Shaping a nanobody to the acidic loops of a RidA protein

How does a binder hold on to a surface made largely of loops and dotted with carboxylates? Water already serves such groups well, so a binder that covers them must offer hydrogen bonds or opposite charges in return. That was the problem at this site on a RidA family protein from Pseudomonas, and we followed it through a ranked series of nanobody variants. Every structure and outcome here was predicted by a model, and none came from an experiment.

The target sequence was: MTSINRIESNARLSRAVVHNGVVYLAGITATDCTQDIRSQTRDVLQKIEERLAQAGSDKNHILSAQIWLANIVEDFDPMNDEWSNWLGSAGRPARATCQVAFDDPSLLIEVIITAAVS

The starting nanobody was: QVQLQESGGGLVQPGGSLRLSCAASGGTSNTIAMSWVRQAPGEGREWVSSIYLSNGKTFYADSVKGRFTIARDNVKNTLYLLMDSLKSDDTAVYYCAKSVRRPDFRHKAHWGQGTQVTVSS

Folding the sequences together gives this model.
Amino acid sequence: MTSINRIESNARLSRAVVHNGVVYLAGITATDCTQDIRSQTRDVLQKIEERLAQAGSDKNHILSAQIWLANIVEDFDPMNDEWSNWLGSAGRPARATCQVAFDDPSLLIEVIITAAVS
Amino acid sequence: QVQLQESGGGLVQPGGSLRLSCAASGGTSNTIAMSWVRQAPGEGREWVSSIYLSNGKTFYADSVKGRFTIARDNVKNTLYLLMDSLKSDDTAVYYCAKSVRRPDFRHKAHWGQGTQVTVSS
């Protein structure tokens, strides 16, 4: 029997997968945000906290983060402000940020997180 | 079955105006936003404007701000783009997109086939 825990699965994916003390979150995008990078980032960060808690982790145990932006030139700095404010005194994950083309023009940001179980 | 059909494109002189329409079929449940996106020859897609259904807020790319107006007619389920003070740089195929919340954790966009706008003297 495998020790893979899959949280909130559907036909194509799980919101979180836990294996060997590591949490792998599905990519997280904003739910009902306007075309405003700060609002979408805050919504995504709130969802990250919720998904990590469901998987037995928290923002102090984030290992890596990938940040995908629709408009990196304009949005990198305001996204970073929200990210830094949210982290506060928490440890900084290994992070990469790049520009991507989303198939949905309402999306400005998607974040992919791995974390250690706390 | 969701279908989006754009219309109202055409040839116009610089400084002129056009109104694009996008007739949408299907319901509006789970619709997050409707958008206009354009693509000039040999270029990638450029986001133009969006309207969010939950609060009615509208957003515009800097390149069109003050010249274009996005509007939605809830009764006809139709999206509009009112284009004023047109410039040659606005020449493109204009696409309508509908962003829909899905149970599988990601929005999905449905796209129309596009309508050509050509601005030339």

Residues were numbered sequentially along each chain, with no antibody scheme. At the start, the binder's W47, Y52 and F59 lay against target Q35, while its S35, V37, A97 and W111 gathered around target P105. In the binder's CDR3 loop, R101, D104 and R106 formed salt bridges with target D32, R12 and E110, respectively. A script chose the swaps, applying them each time to the running best.

Design 1. With S50T and H107P, the predicted interface was better than that of the start. In CDR2, binder S50 had only grazed target Q35, whereas threonine rested against target D32 and hydrogen-bonded to it. In CDR3, proline gave up the histidine's hydrogen bonds to the backbone of target A30 and T31 and settled against T29 and C33. The whole pose shifted, taking binder S35 and V37 off target P105 and bringing binder A33 onto target D32. Neither swap could be credited alone, and both were carried forward.

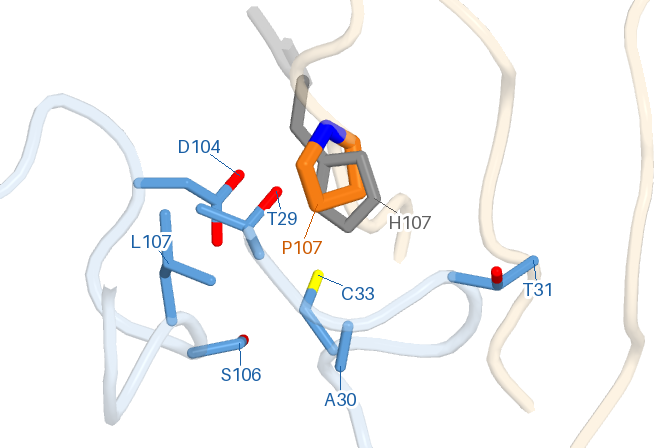
H107P is shown near target T29, A30, T31 and C33, with the old side chain gray, the new one orange and the target's residues blue. These views use one predicted model apiece and draw its polar contacts as dashes; the text goes by what most predictions agree on, which may be fewer bonds.

Design 2. I32A appeared highly beneficial to predicted binding. This CDR1 isoleucine had leaned on target T31, which alanine hardly reached. Binder S35 lost its hydrogen bond to target D32, and binder D104 left target R12 and came near the like charge of target D103. These contacts did not explain the gain, though a smaller side chain may have let the loops sit together more easily. This design became the running best.

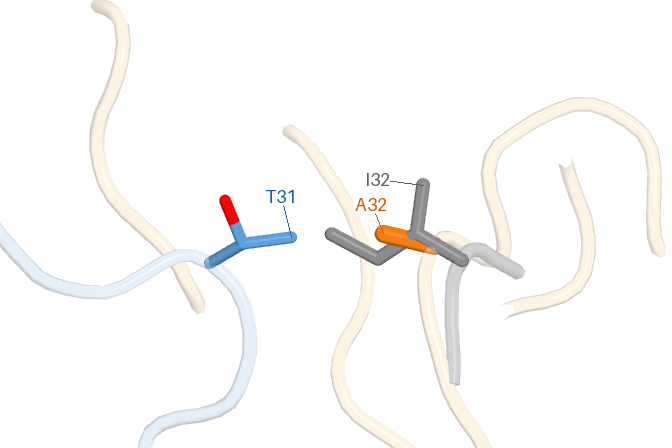
I32A is shown beside target T31.

Design 3. For the A33Y and D104N variant, expected binding was far weaker than the running best's. Binder A33 had sat against target D32, and binder D104 near target D103, but now the nanobody could not be placed reliably. Removing a repulsive charge seemed the less likely culprit, so crowding by tyrosine was a plausible, unproven cause. Neither swap was kept.

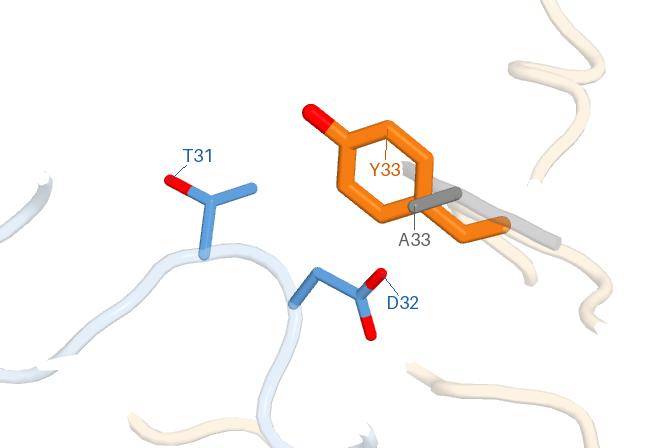
A33Y is shown beside target T31 and D32.

Design 4. Modelled binding after R106N was much weaker. The CDR3 arginine had bridged two target carboxylates, D103 and E110, and with asparagine no dependable pose emerged. A short, neutral amide presumably supplied neither the reach nor the charge, and arginine stayed.

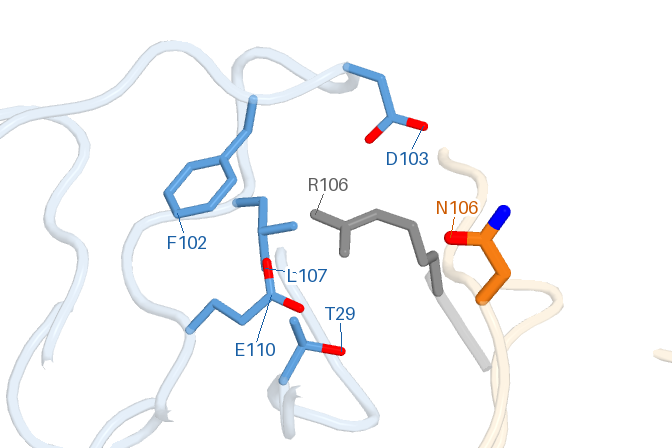
R106N is laid onto the earlier design's pose near target F102, D103 and E110.

Design 5. Given S35F, the nanobody was predicted to bind far worse. The CDR1 serine had hydrogen-bonded to target T34, and the variant had no trustworthy placement. Phenylalanine removed the hydroxyl and added a large ring where there was probably little room, so serine was retained.

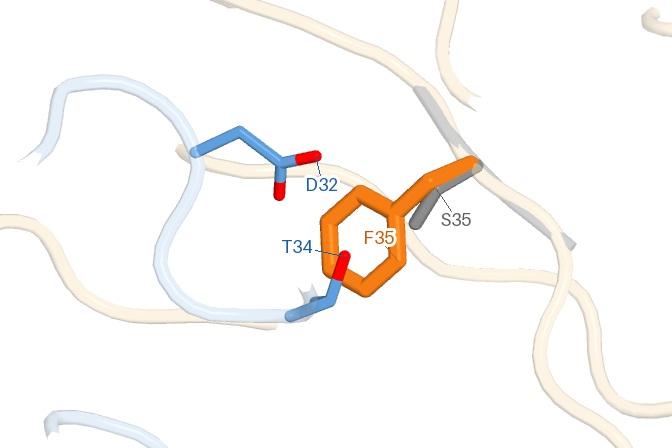
S35F is laid onto the earlier design's pose beside target D32 and T34.

Design 6. With Y52T and K108V, the predicted interface was about equal to that of the running best. Binder Y52 had covered target T31 and D32 and hydrogen-bonded to Q35, while threonine made no lasting contact. At binder position 108, a salt bridge to target D104 became simple packing. Binder R106 lost its bridge to target D103 but gained contact with F102 and L107. Either the lost contacts mattered little or the new ones offset them, and the running best stood.

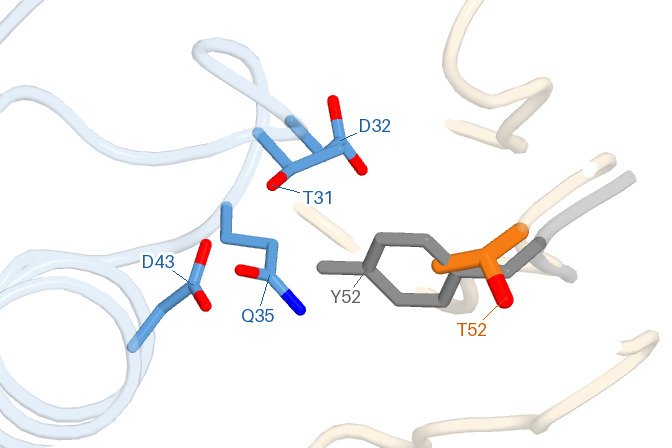
Y52T is shown with target T31, D32, Q35 and D43.

Design 7. R106H appeared severely detrimental to computed binding. Without the arginine that had paired with target D103 and E110, the model again found no convincing arrangement. Histidine, shorter and mostly uncharged at neutral pH, probably could not serve these acids, and it was set aside.

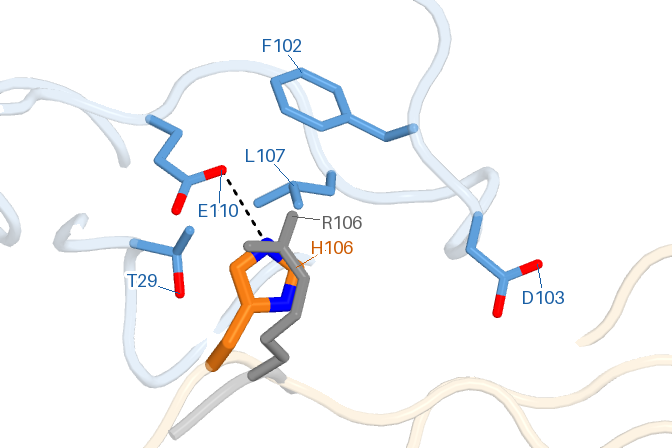
R106H is shown near target D103, L107 and E110.

Design 8. For the T50Q variant, expected binding fell far below the running best's. Glutamine in this CDR2 position still hydrogen-bonded to target D32, but its packing moved from D32 to Q35, and binder S35 even gained a bond to target D32. The contacts gave no clear reason for so large a loss. Perhaps compact, branched threonine held its partner at less cost than a long, flexible chain. Threonine remained.

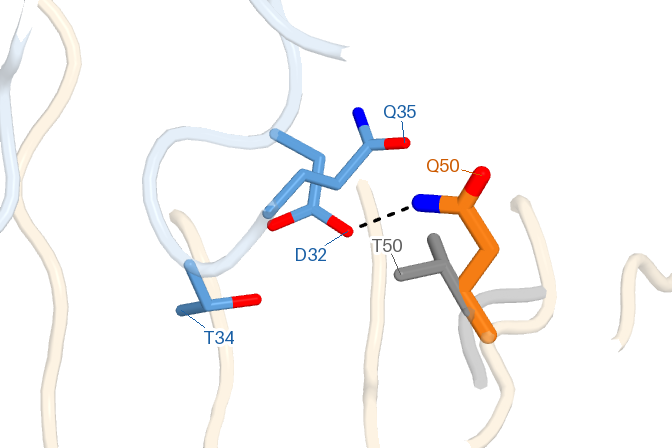
T50Q is shown with target D32, T34 and Q35.

Design 9. Predicted binding after P107Y and A109Y was much weaker. Binder P107 had nestled against target T29, C33 and L107, whereas its replacement lay on A30 and T31 and hydrogen-bonded to T31. Binder Y109 kept the backbone bond to target D104 and added others to the backbone of target T31 and C33. Meanwhile binder S99 lost its bonds to target D32 and C33, and binder A33 came off target D32. The rings seemed to gain contacts by displacing better ones, and both were dropped.

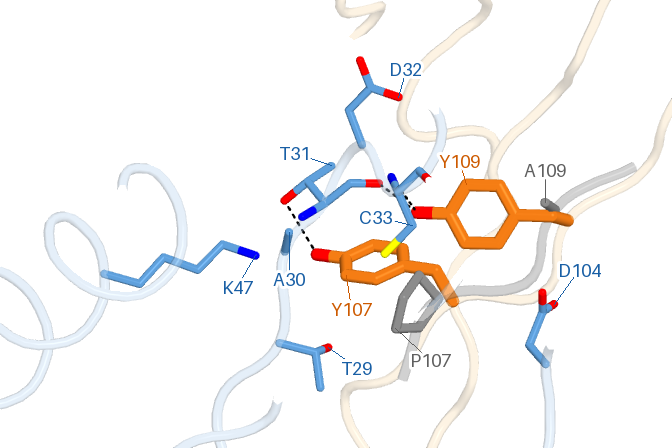
P107Y and A109Y are shown among target T29, A30, T31, C33 and D104.

Design 10. Given P103N and A109H, the nanobody was predicted to bind much as before. Both CDR3 positions kept their backbone hydrogen bonds, 103 to target N10 and 109 to target D104. Histidine added bonds to target D104 and the C33 backbone, along with packing that reached S106. As with the two tyrosines, binder A33 and S99 lost their earlier contacts, so gains and losses may have cancelled here. The running best was unchanged.

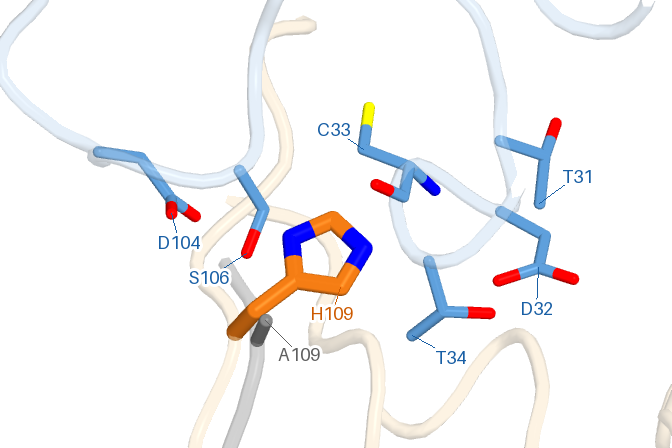
A109H is shown near target C33, T34, D104 and S106.

Design 11. With S99G, the predicted interface was far worse than that of the running best. This CDR3 serine had hydrogen-bonded to target D32 and to the backbone of C33, and without it the pose became uncertain. Glycine removed the hydroxyl and may also have loosened the loop; either could have accounted for the loss. Serine was kept.

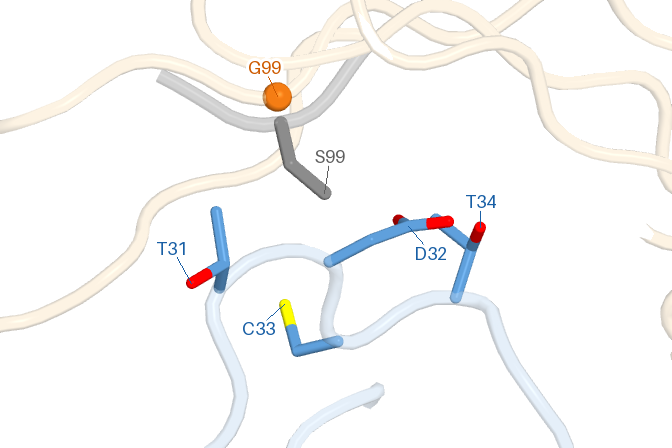
S99G is shown beside target T31, D32, C33 and T34.

Design 12. S35Y with R106F appeared very harmful to modelled binding. The pair removed both the serine that bonded to target T34 and the arginine that bridged target D103 and E110, leaving no credible pose. Each position had already fared badly when changed alone, so both swaps probably contributed, and neither went forward.

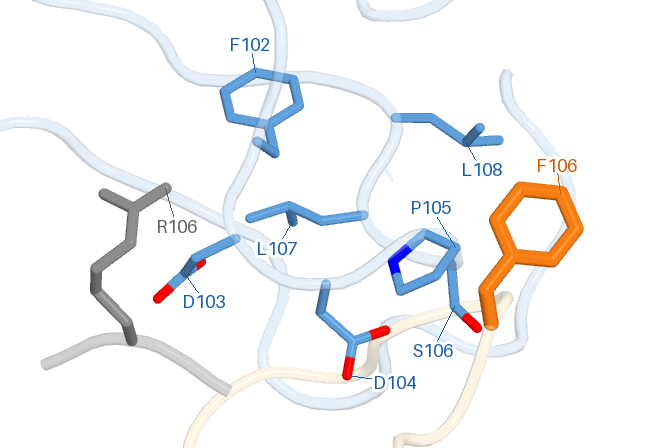
R106F is laid onto the earlier design's pose near target F102, D103, D104 and L107.

Design 13. For the Y52R and R102N variant, expected binding was weaker than the running best's. Arginine at binder position 52 still touched target T31 and reached a salt bridge with D43, but surrendered the tyrosine's contacts with D32 and Q35. In CDR3, asparagine only brushed target D103, where binder R102 had made a salt bridge. Binder D104 also regained target R12. The new ion pairs apparently did not repay the losses, though neither swap could be singled out, and both were discarded.

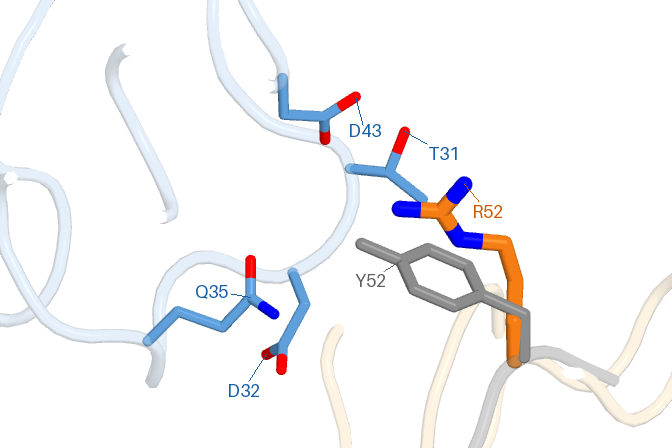
Y52R is shown with target T31, D32, Q35 and D43.

Design 14. Computed binding after F105V was far weaker. The CDR3 phenylalanine had rested on target L13 and R15, and valine left the model without a reliable placement. A flat ring suited both a leucine and an arginine, and valine, although hydrophobic, was probably too short to span them. Phenylalanine stayed.

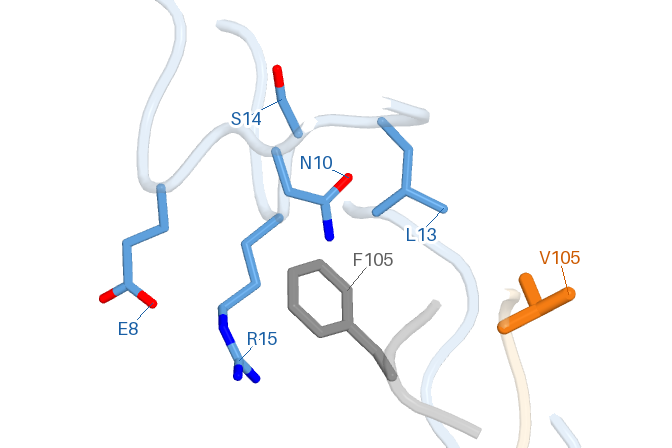
F105V is laid onto the earlier design's pose near target E8, L13 and R15.

Design 15. Given A32L and S99L, the nanobody was predicted to bind much worse. Leucine at binder position 32 scarcely met target T31, just like alanine. At binder position 99, hydrogen bonds to target D32 and C33 gave way to packing on D32 and T34. Covering a carboxylate with hydrocarbon was a likely cost, consistent with the glycine result, but renewed bulk at binder position 32 could also have hurt. Neither leucine was retained.

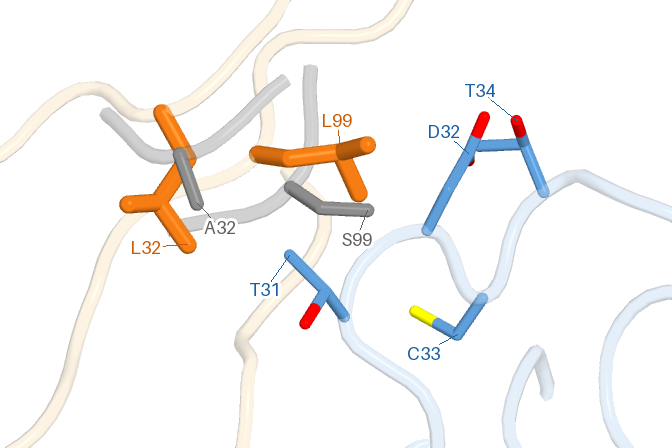
A32L and S99L are shown beside target T31, D32, C33 and T34.

Design 16. With A33D and Y52K, the predicted interface was much poorer than that of the running best. Both original side chains had lain against target D32, and the variant could not be positioned with confidence. Aspartate at binder position 33 would have faced that acid with a like charge, a reasonable suspect, although the lysine's share was unknown. The pair was dropped.

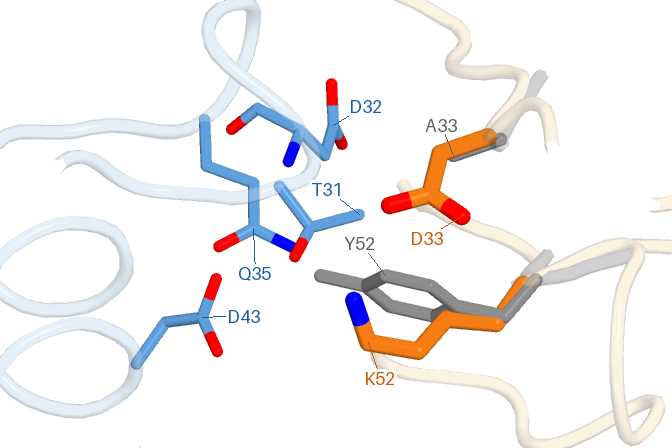
A33D and Y52K are laid onto the earlier design's pose near target T31, D32, Q35 and D43.

Design 17. R106Y appeared strongly detrimental to predicted binding. Once more, removing the partner of target D103 and E110 left no dependable pose. Tyrosine offered size and a hydroxyl but, like the other replacements here, lacked a positive charge on a long arm, which was probably what mattered. Arginine was retained.

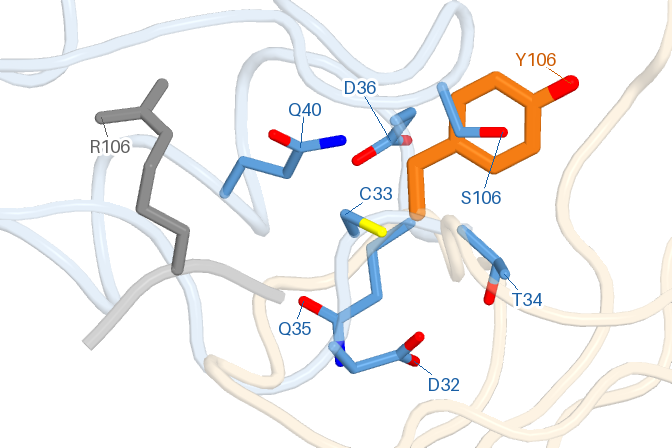
R106Y is laid onto the earlier design's pose with target D32, T34, Q35 and D36.

Design 18. For the S99Y and P107R variant, expected binding was far below the running best's. Binder S99 had bonded to target D32 and C33, and binder P107 had fitted against target T29, C33 and L107. With two large side chains in their place, no convincing complex emerged. Crowding and lost hydrogen bonds were both plausible causes, and neither swap was kept.

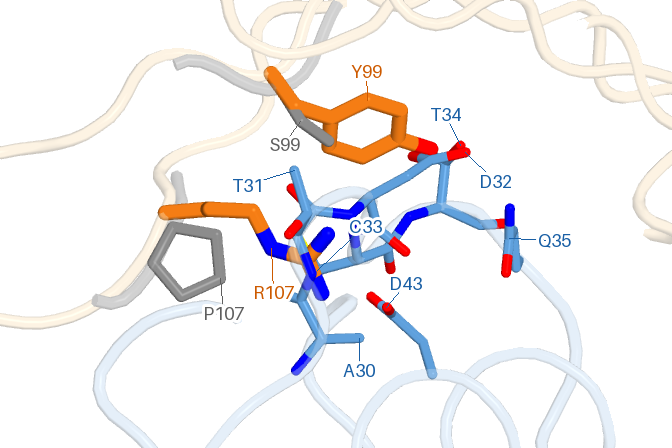
S99Y and P107R are laid onto the earlier design's pose near target T31, D32, C33 and T34.

Design 19. Modelled binding after A33R and D104Y was much weaker. On paper, arginine at binder position 33 could have paired with target D32, and tyrosine removed an acid from beside target D103, yet the pose was unresolved. Tyrosine, aspartate and arginine at position 33 had all accompanied large losses, suggesting a shortage of room, although none was tested alone. The running best held.

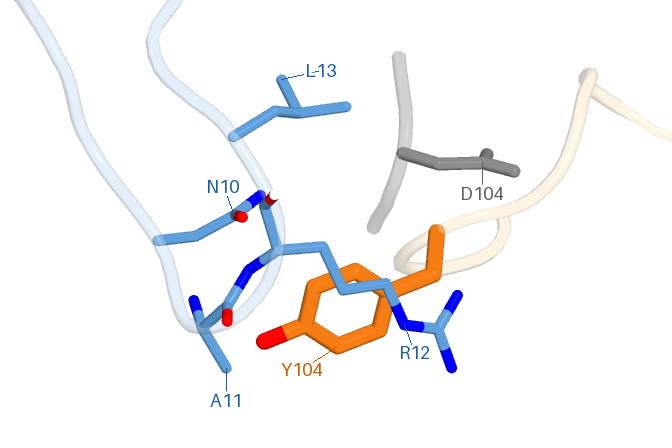
D104Y is laid onto the earlier design's pose near target N10, A11, R12 and L13.

The best overall was design 2, which carried I32A, S50T and H107P. Its predicted binding was far better than that of the start, and the model was moderately confident in its interface.

Its sequence was: QVQLQESGGGLVQPGGSLRLSCAASGGTSNTAAMSWVRQAPGEGREWVSTIYLSNGKTFYADSVKGRFTIARDNVKNTLYLLMDSLKSDDTAVYYCAKSVRRPDFRPKAHWGQGTQVTVSS

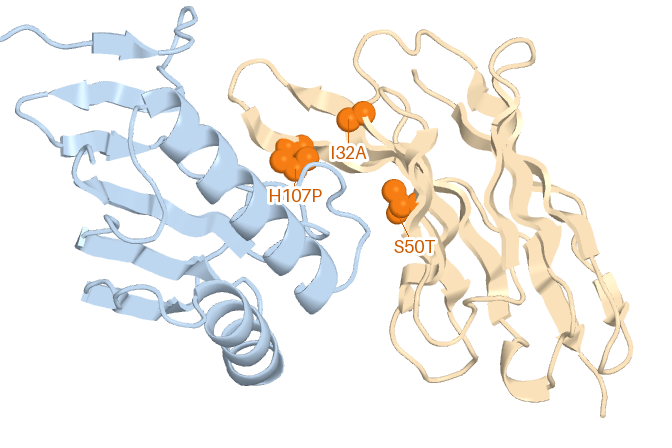
The whole final complex is shown with the target pale blue, the binder pale orange and the side chains of I32A, S50T and H107P as orange spheres.

So what did this target want? Along the target loop from T29 to Q35, the predictions favored compact side chains. Small hydroxyl residues at binder positions 35, 50 and 99 supplied hydrogen bonds, and a single swap at each was very costly. Alanine was preferred to isoleucine at binder position 32. Binder A33 and P107 also seemed well suited, though that evidence came only from paired swaps.

Beyond that loop, the predictions favored two large CDR3 residues: arginine at 106, facing target D103 and E110, and phenylalanine at 105, lying on target L13 and R15. Binder positions 52, 103, 108 and 109 tolerated certain paired swaps without improving. The things to avoid, on these predictions, were bulk at the small positions around target D32 and T34, loss of the hydroxyls there, and replacement of binder R106 or F105. Extra contacts or an extra positive charge were no assurance of better predicted binding when they came at the expense of that close fit.